Scientist: The target is DNA primase from Hyphomicrobiales: MKRRRINFERVASAALAAAPSIVSRWLPDGRREGVEWVARNPKRGDRRHGSLKINLSTGKWADFATGDGGRDLVALAAFLFDLKQPEAAEKVAGMLGVMAYDD

The starting nanobody, numbered sequentially along its chain, is: QVQLQESGGGLVQPGSSLRLSCAASGFTFSIYRMHWVRQAPGKGPEWVSSISGNGRTTNYATSVKGRFSISRDNPSKTLYLQMNSLRPEDSAVYYCARDDLFTLYPYSLSDLYRGQGTQVTVSS

Structure prediction before any mutation:
Amino acid sequence: MKRRRINFERVASAALAAAPSIVSRWLPDGRREGVEWVARNPKRGDRRHGSLKINLSTGKWADFATGDGGRDLVALAAFLFDLKQPEAAEKVAGMLGVMAYDD
Amino acid sequence: QVQLQESGGGLVQPGSSLRLSCAASGFTFSIYRMHWVRQAPGKGPEWVSSISGNGRTTNYATSVKGRFSISRDNPSKTLYLQMNSLRPEDSAVYYCARDDLFTLYPYSLSDLYRGQGTQVTVSS
Repeated sequence: MKRRRINFERVASAALAAAPSIVSRWLPDGRREGVEWVARNPKRGDRRHGSLKINLSTGKWADFATGDGGRDLVALAAFLFDLKQPEAAEKVAGMLGVMAYDD
Repeated sequence: QVQLQESGGGLVQPGSSLRLSCAASGFTFSIYRMHWVRQAPGKGPEWVSSISGNGRTTNYATSVKGRFSISRDNPSKTLYLQMNSLRPEDSAVYYCARDDLFTLYPYSLSDLYRGQGTQVTVSS
């Protein structure tokens, strides 16, 4: 019996192709610095600017103040919006008009 | 469960001020961009203002810029709209709305998560 599996790579690749549009929408107080989007981590109270960085070429991201990080924009969505990875992938896929599931 | 409850509306004379409040619950308030949207009778919804999750970036419709001020208090999960120099054309139901941050392209204001609204009437 075929199981519905989320194709995380397809969703992450589609998100990466739209990375500047996505990060500017999710983190509007950030700015582009070279290949990175640099922003405050909205989940931290201290609001120190520049601690959260997203590489727009790879989709990898990290918060240098907390050690949080992830491999792609699906993981970033999970982090920012308190979602589990499957739910984040479904929401990002819907945002981009791509299929989240394998055949 | 996501809830947004607006308050602070009323009947006032032109030139008056009002402060609207919106109590939020059921979601992590501090990460969501929030909006004020208003709707006059027989008209479509009109976007008024937005504020980023951390409160540092604000935007206003041209019709209210300089008169209205959006703010938020994340510890109390409350969104505000200070409305000064009110005009009869500001009369509307005002809605607090949560942005759908999973919409990349332009979208209808009807797609926002909004509360029940609070009536503002500006009349001589």

Colleague: All structures and binding effects here are computed predictions, so experiments might show something different.

Scientist: Binder L101 in CDR3 rests against target F81 and makes a backbone hydrogen bond to target W26. Is it correct that L101F outperforms the starting design?

Colleague: No, it is predicted to underperform, with no reliable pose. An aromatic ring may be too bulky here.

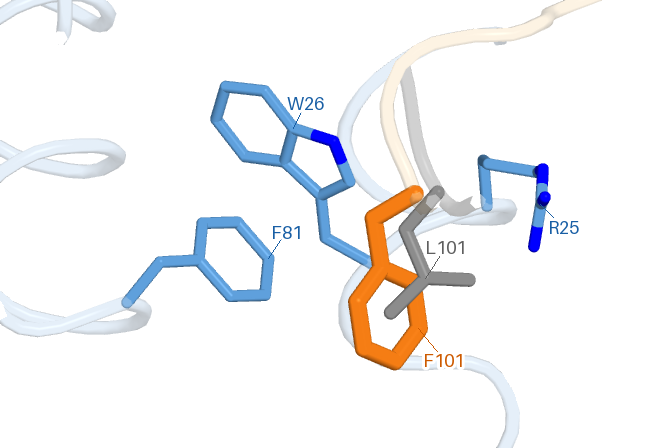
L101F beside target R25, W26 and F81, with the old side chain gray, the new one orange and target residues blue. These views use one predicted model apiece and draw its polar contacts as dashes; some don't hold up in repeat predictions, and the text doesn't count them.

Scientist: Binder N54 in CDR2 hydrogen-bonds to target D29. Is N54H tighter or looser?

Colleague: Neither; predicted affinity is about level, so N54 stays. The binder sits differently, with histidine contacting target D82 and E87, which may offset leaving D29.

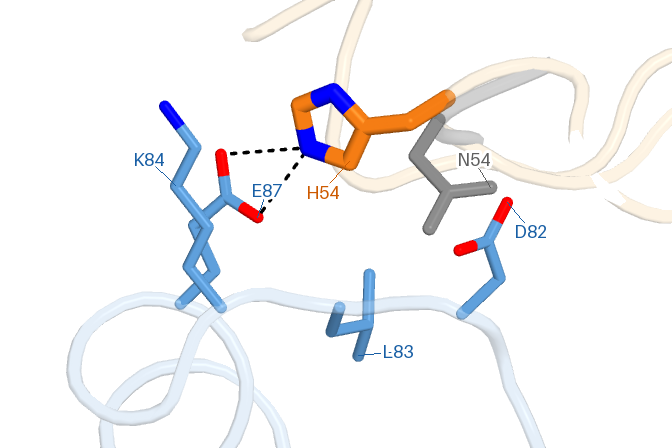
N54H near target D82 and E87, with the old binder laid onto the new pose.

Scientist: Binder F102 in CDR3 nestles among target W26, A77, F81, K91, V92 and M95. Does F102Y at least match the starting design?

Colleague: No, its predicted binding falls short, and its placement is uncertain. This largely nonpolar pocket probably accommodates the added hydroxyl poorly.

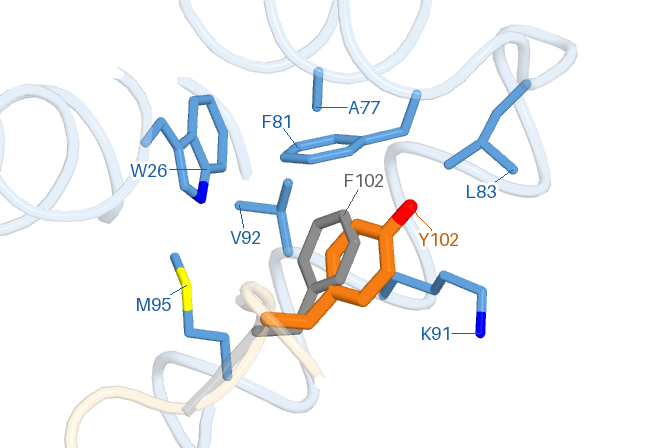
F102Y among target W26, A77, F81 and M95.

Scientist: Would I regret ordering F102S, in that same pocket?

Colleague: Probably; modelled binding worsens, and no convincing pose emerges. Small, polar serine likely leaves the ring's space unfilled.

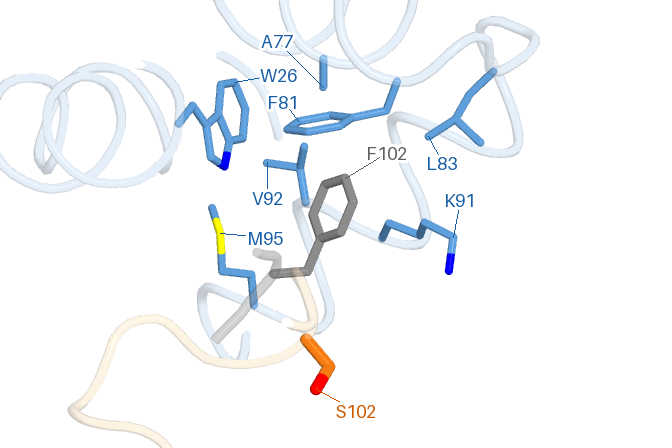
F102S among target W26, A77, F81 and M95.

Scientist: Explain what N54S with T58I does in CDR2. Binder N54 bonds to target D29, while binder T58 has no lasting contact.

Colleague: The pair impairs predicted binding. Without a dependable pose, I cannot blame either swap alone.

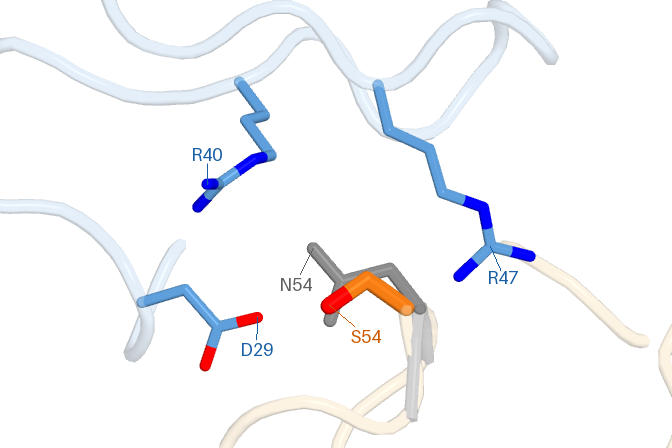
N54S near target D29 and R40, with the variant laid onto the earlier pose.

Scientist: Binder I31 in CDR1 touches target P42 and F81. Is it correct that I31V outperforms the starting design?

Colleague: Yes, it is predicted to, and becomes the incumbent. Valine keeps both contacts and adds target L80, perhaps because a shorter side chain lets the loop settle closer.

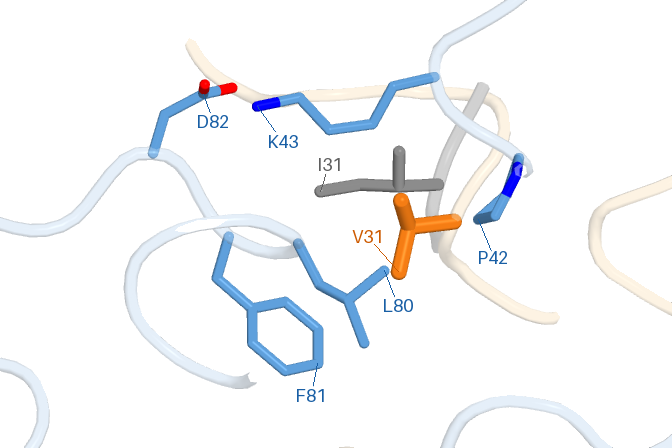
I31V beside target P42, L80 and F81.

Scientist: Binder L101 meets target F81 and bonds through the backbone to target W26. Is L101M tighter or looser than the incumbent?

Colleague: Tighter, by prediction, so it is carried forward with I31V. Methionine keeps those contacts and also lies against W26, while binder T103 gains a hydrogen bond to target R25. Its unbranched chain may fit more easily.

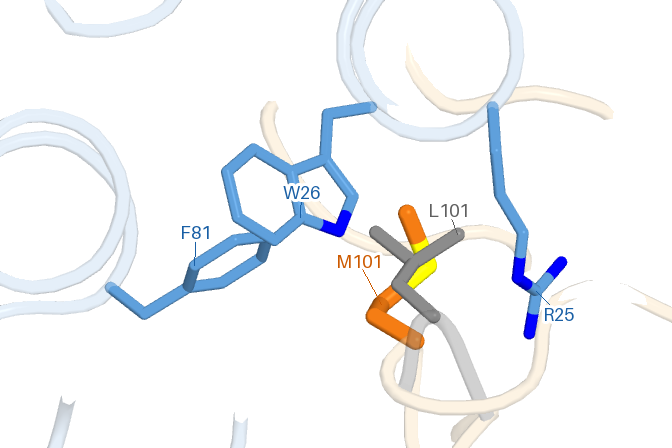
L101M beside target R25, W26 and F81.

Scientist: Binder N54 now leans on target D29, and binder M101 on target W26 and F81. Does N54S with M101E at least equal the incumbent?

Colleague: No, it is predicted to fall far short. Serine hydrogen-bonds to D29. Glutamate makes backbone bonds to target R25 and W26 and touches F81, but stops packing against W26, and binder L104 loses target S21 and I22. A charge beside aromatic rings is plausibly costly, though neither swap is isolated.

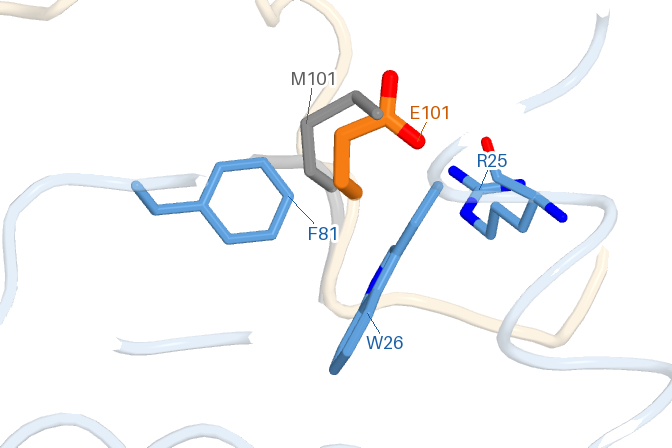
M101E beside target R25, W26 and F81.

Scientist: In CDR1, binder V31 touches target P42 and F81, and binder Y32 also meets F81. Would I regret ordering V31M with Y32K?

Colleague: Probably; computed binding is much worse, with no settled pose. Crowding at 31 or replacing the ring at 32 with a charge could be responsible.

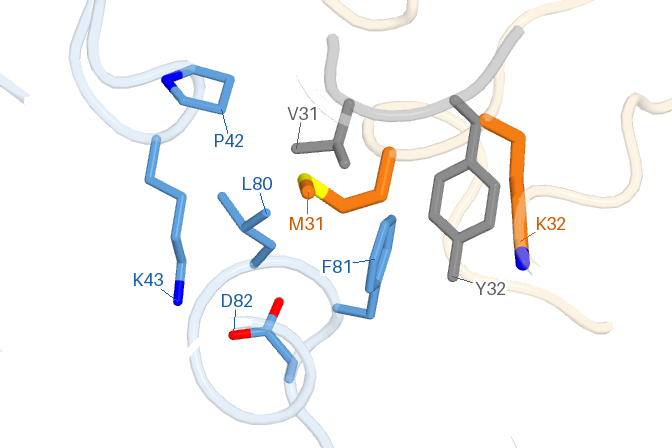
V31M and Y32K near target P42, L80 and F81.

Scientist: Binder T103 in CDR3 holds target R25 through a backbone hydrogen bond and a second hydrogen bond. Explain what T103R does.

Colleague: It leaves predicted binding about unchanged, so threonine stays. Only the backbone bond survives. Arginine may be flexible enough to turn its charge away from R25.

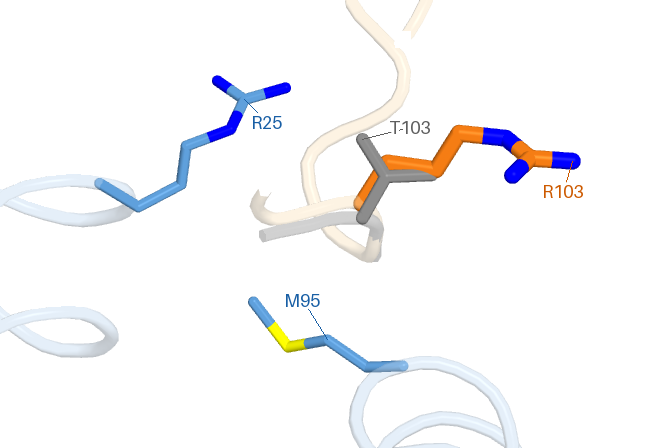
T103R near target R25 and M95.

Scientist: Binder M101 lies against target W26 and F81. Is it correct that M101P outperforms the incumbent?

Colleague: No, predicted performance is on par, and methionine stays. Proline touches F81, with backbone bonds to target R25 and W26. Its compact nonpolar ring may steady the loop, compensating for lost packing against W26.

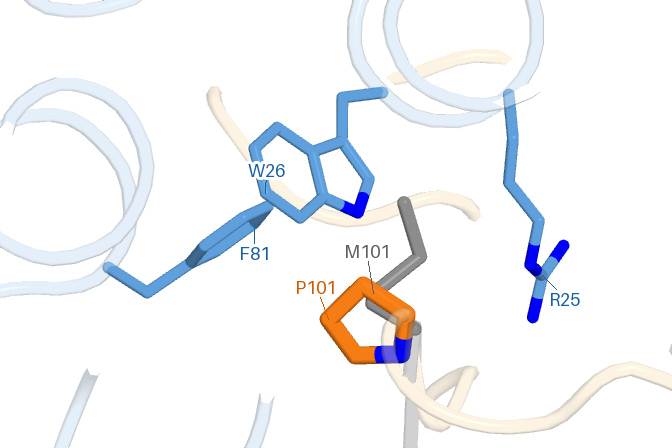
M101P beside target R25, W26 and F81.

Scientist: In CDR1, binder S30 hydrogen-bonds to the backbone of target P42, and binder Y32 rests on target F81. Is S30N with Y32L tighter or looser?

Colleague: Far looser in the prediction, with no trustworthy pose. Disrupting either the serine's bond or the aromatic contact might explain it.

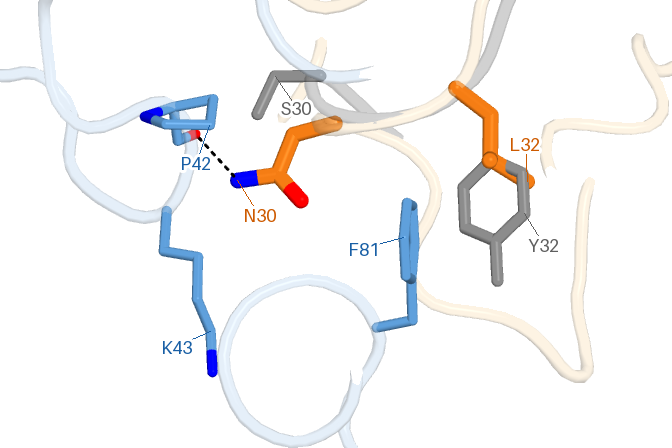
S30N and Y32L near target P42, K43 and F81.

Scientist: Binder R33 in CDR1 sits near the similarly charged target R25, while binder F102 fills the target pocket around W26 and M95. Does R33N with F102Y clear the incumbent's bar?

Colleague: No, it is predicted to miss widely, and cannot be placed reliably. F102Y is already unfavorable alone, but R33N may contribute.

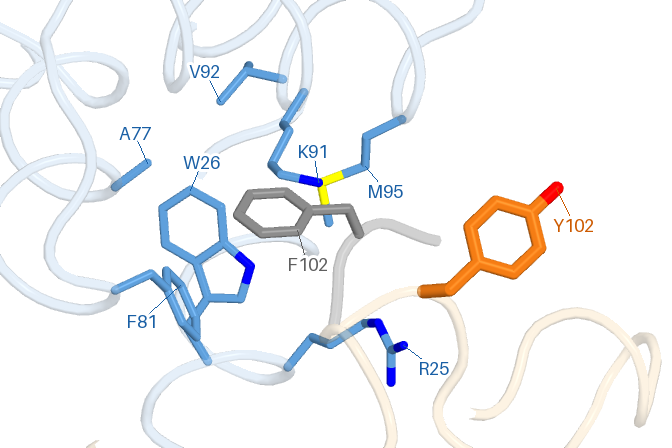
F102Y near target W26, F81 and M95, with the variant laid onto the earlier pose.

Scientist: Would I regret R33S alone, which removes that positive charge beside target R25?

Colleague: Probably; predicted binding gets much worse, with no clear pose. The contacts don't explain this, since relieving repulsion would ordinarily help.

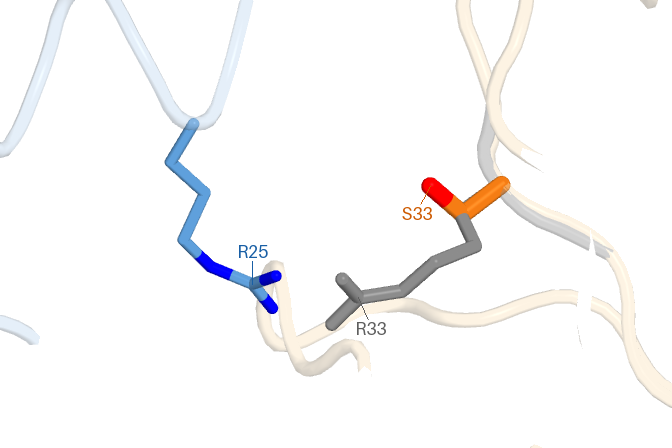
R33S near target R25, with the variant laid onto the earlier pose.

Scientist: Binder Y32 and N54 touch target F81 and D29, respectively. Explain what Y32D with N54R does.

Colleague: It severely impairs modelled binding and leaves the pose unresolved. Aspartate is probably a poor partner for F81, though arginine's bulk could also matter.

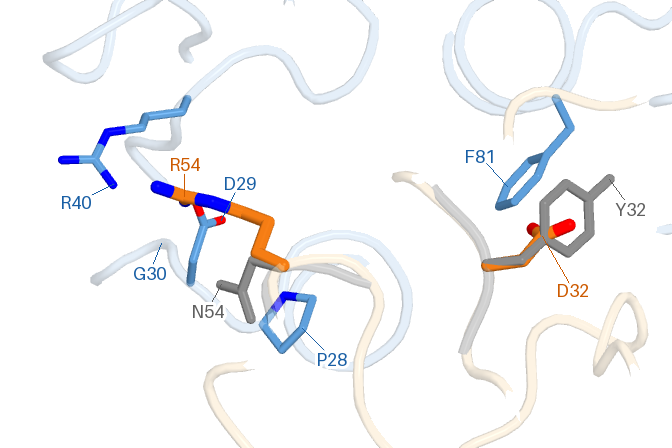
N54R and Y32D near target D29, R40 and F81, with the variant laid onto the earlier pose.

Scientist: Binder G53 in CDR2 has no consistent target contact. Is it correct that G53S outperforms the incumbent?

Colleague: No, it is expected to underperform. Serine only grazes target P28, and binder T103 loses a hydrogen bond to target R25. The loop may need glycine's small size or backbone freedom.

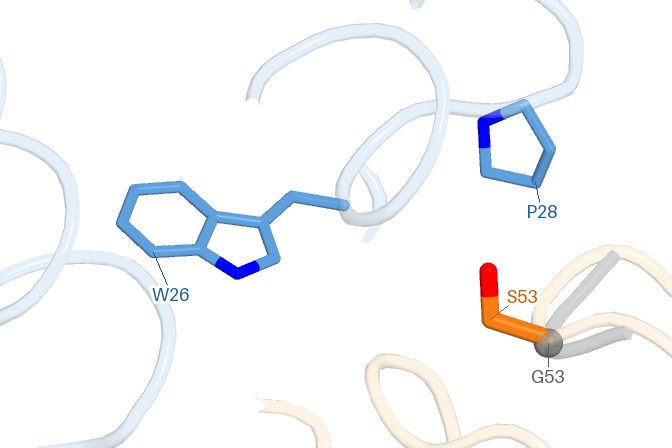
G53S near target W26 and P28.

Scientist: Binder L104 in CDR3 covers target S21, I22 and M95. Is L104D tighter or looser?

Colleague: Looser, as modelled. Aspartate forms a salt bridge with target R25, but leucine's packing disappears, as does one bond from binder T103 to R25. The charge pair apparently cannot repay those losses.

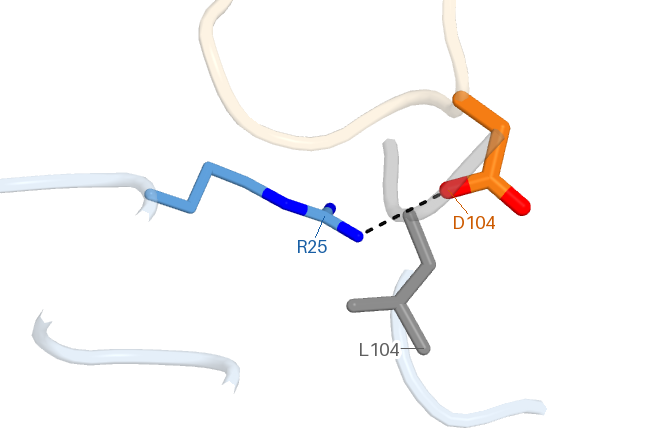
L104D near target R25, with the old binder laid onto the new pose.

Scientist: Binder N54 leans on target D29, while binder Y105 in CDR3 has no stable contact. Does N54S with Y105E at least match the incumbent?

Colleague: Yes, it is predicted to surpass it, and both swaps are kept. Serine hydrogen-bonds to D29, while glutamate finds no steady partner. That bond may help, but N54S also appears in losing variants, so neither swap earns sole credit.

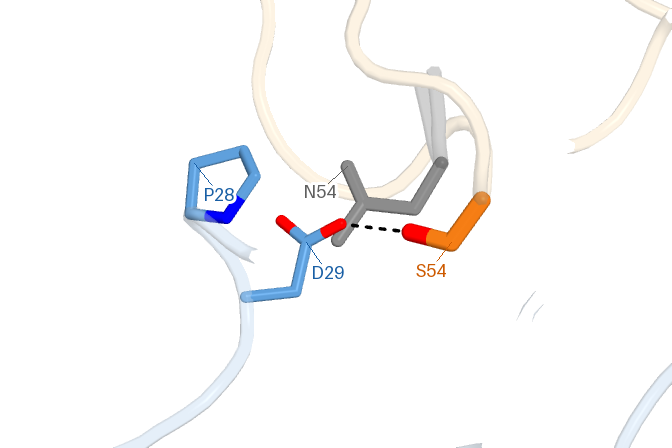
N54S beside target P28 and D29.

Scientist: Binder T103 still makes both its hydrogen bonds to target R25. Would I regret ordering T103L?

Colleague: Probably; predicted binding worsens, and only the backbone bond remains. Arginine loses the same bond without evident cost, so this position may simply prefer a polar side chain.

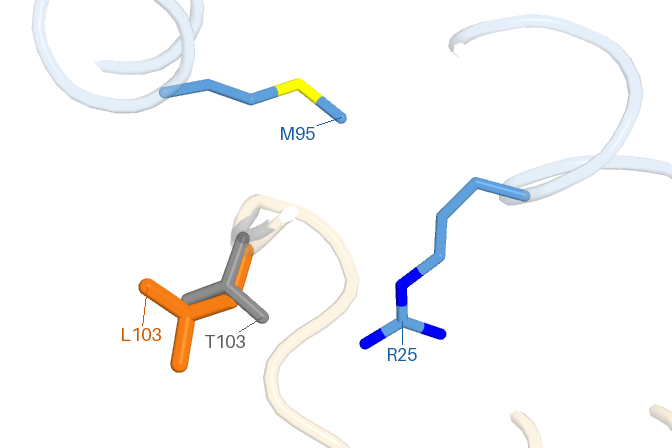
T103L near target R25 and M95.

Scientist: Which design comes out best overall?

Colleague: The one carrying I31V, N54S, L101M and Y105E, predicted to bind far better than the start: QVQLQESGGGLVQPGSSLRLSCAASGFTFSVYRMHWVRQAPGKGPEWVSSISGSGRTTNYATSVKGRFSISRDNPSKTLYLQMNSLRPEDSAVYYCARDDMFTLEPYSLSDLYRGQGTQVTVSS

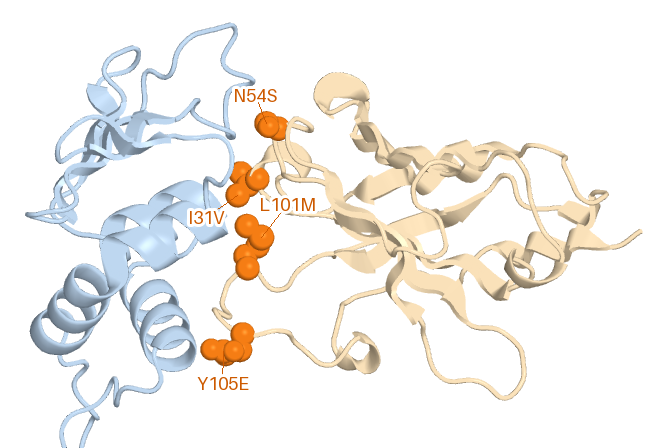
The final complex, with the target pale blue, the binder pale orange and side chains changed from the start as orange spheres.

Scientist: What does this target want from a binder?

Colleague: The predictions favor closely fitted nonpolar side chains over target W26, F81 and M95. On the binder, that means phenylalanine at 102, methionine or proline at 101, leucine at 104 and valine at 31. Tyrosine at 32 looks worth keeping, although its replacements all come with other swaps.

Around that core, they favor polar partners: binder S52, S54 and T57 for target D29, binder D99 and T103 for target R25, and binder T28 and S30 for target D82 and the P42 backbone. Binder E105 is supported only together with S54.

They disfavor tyrosine or serine at 102, phenylalanine and possibly a charge at 101, leucine at 103 and aspartate at 104. They also favor keeping binder G53 and R33, even though their contacts alone would suggest both are expendable.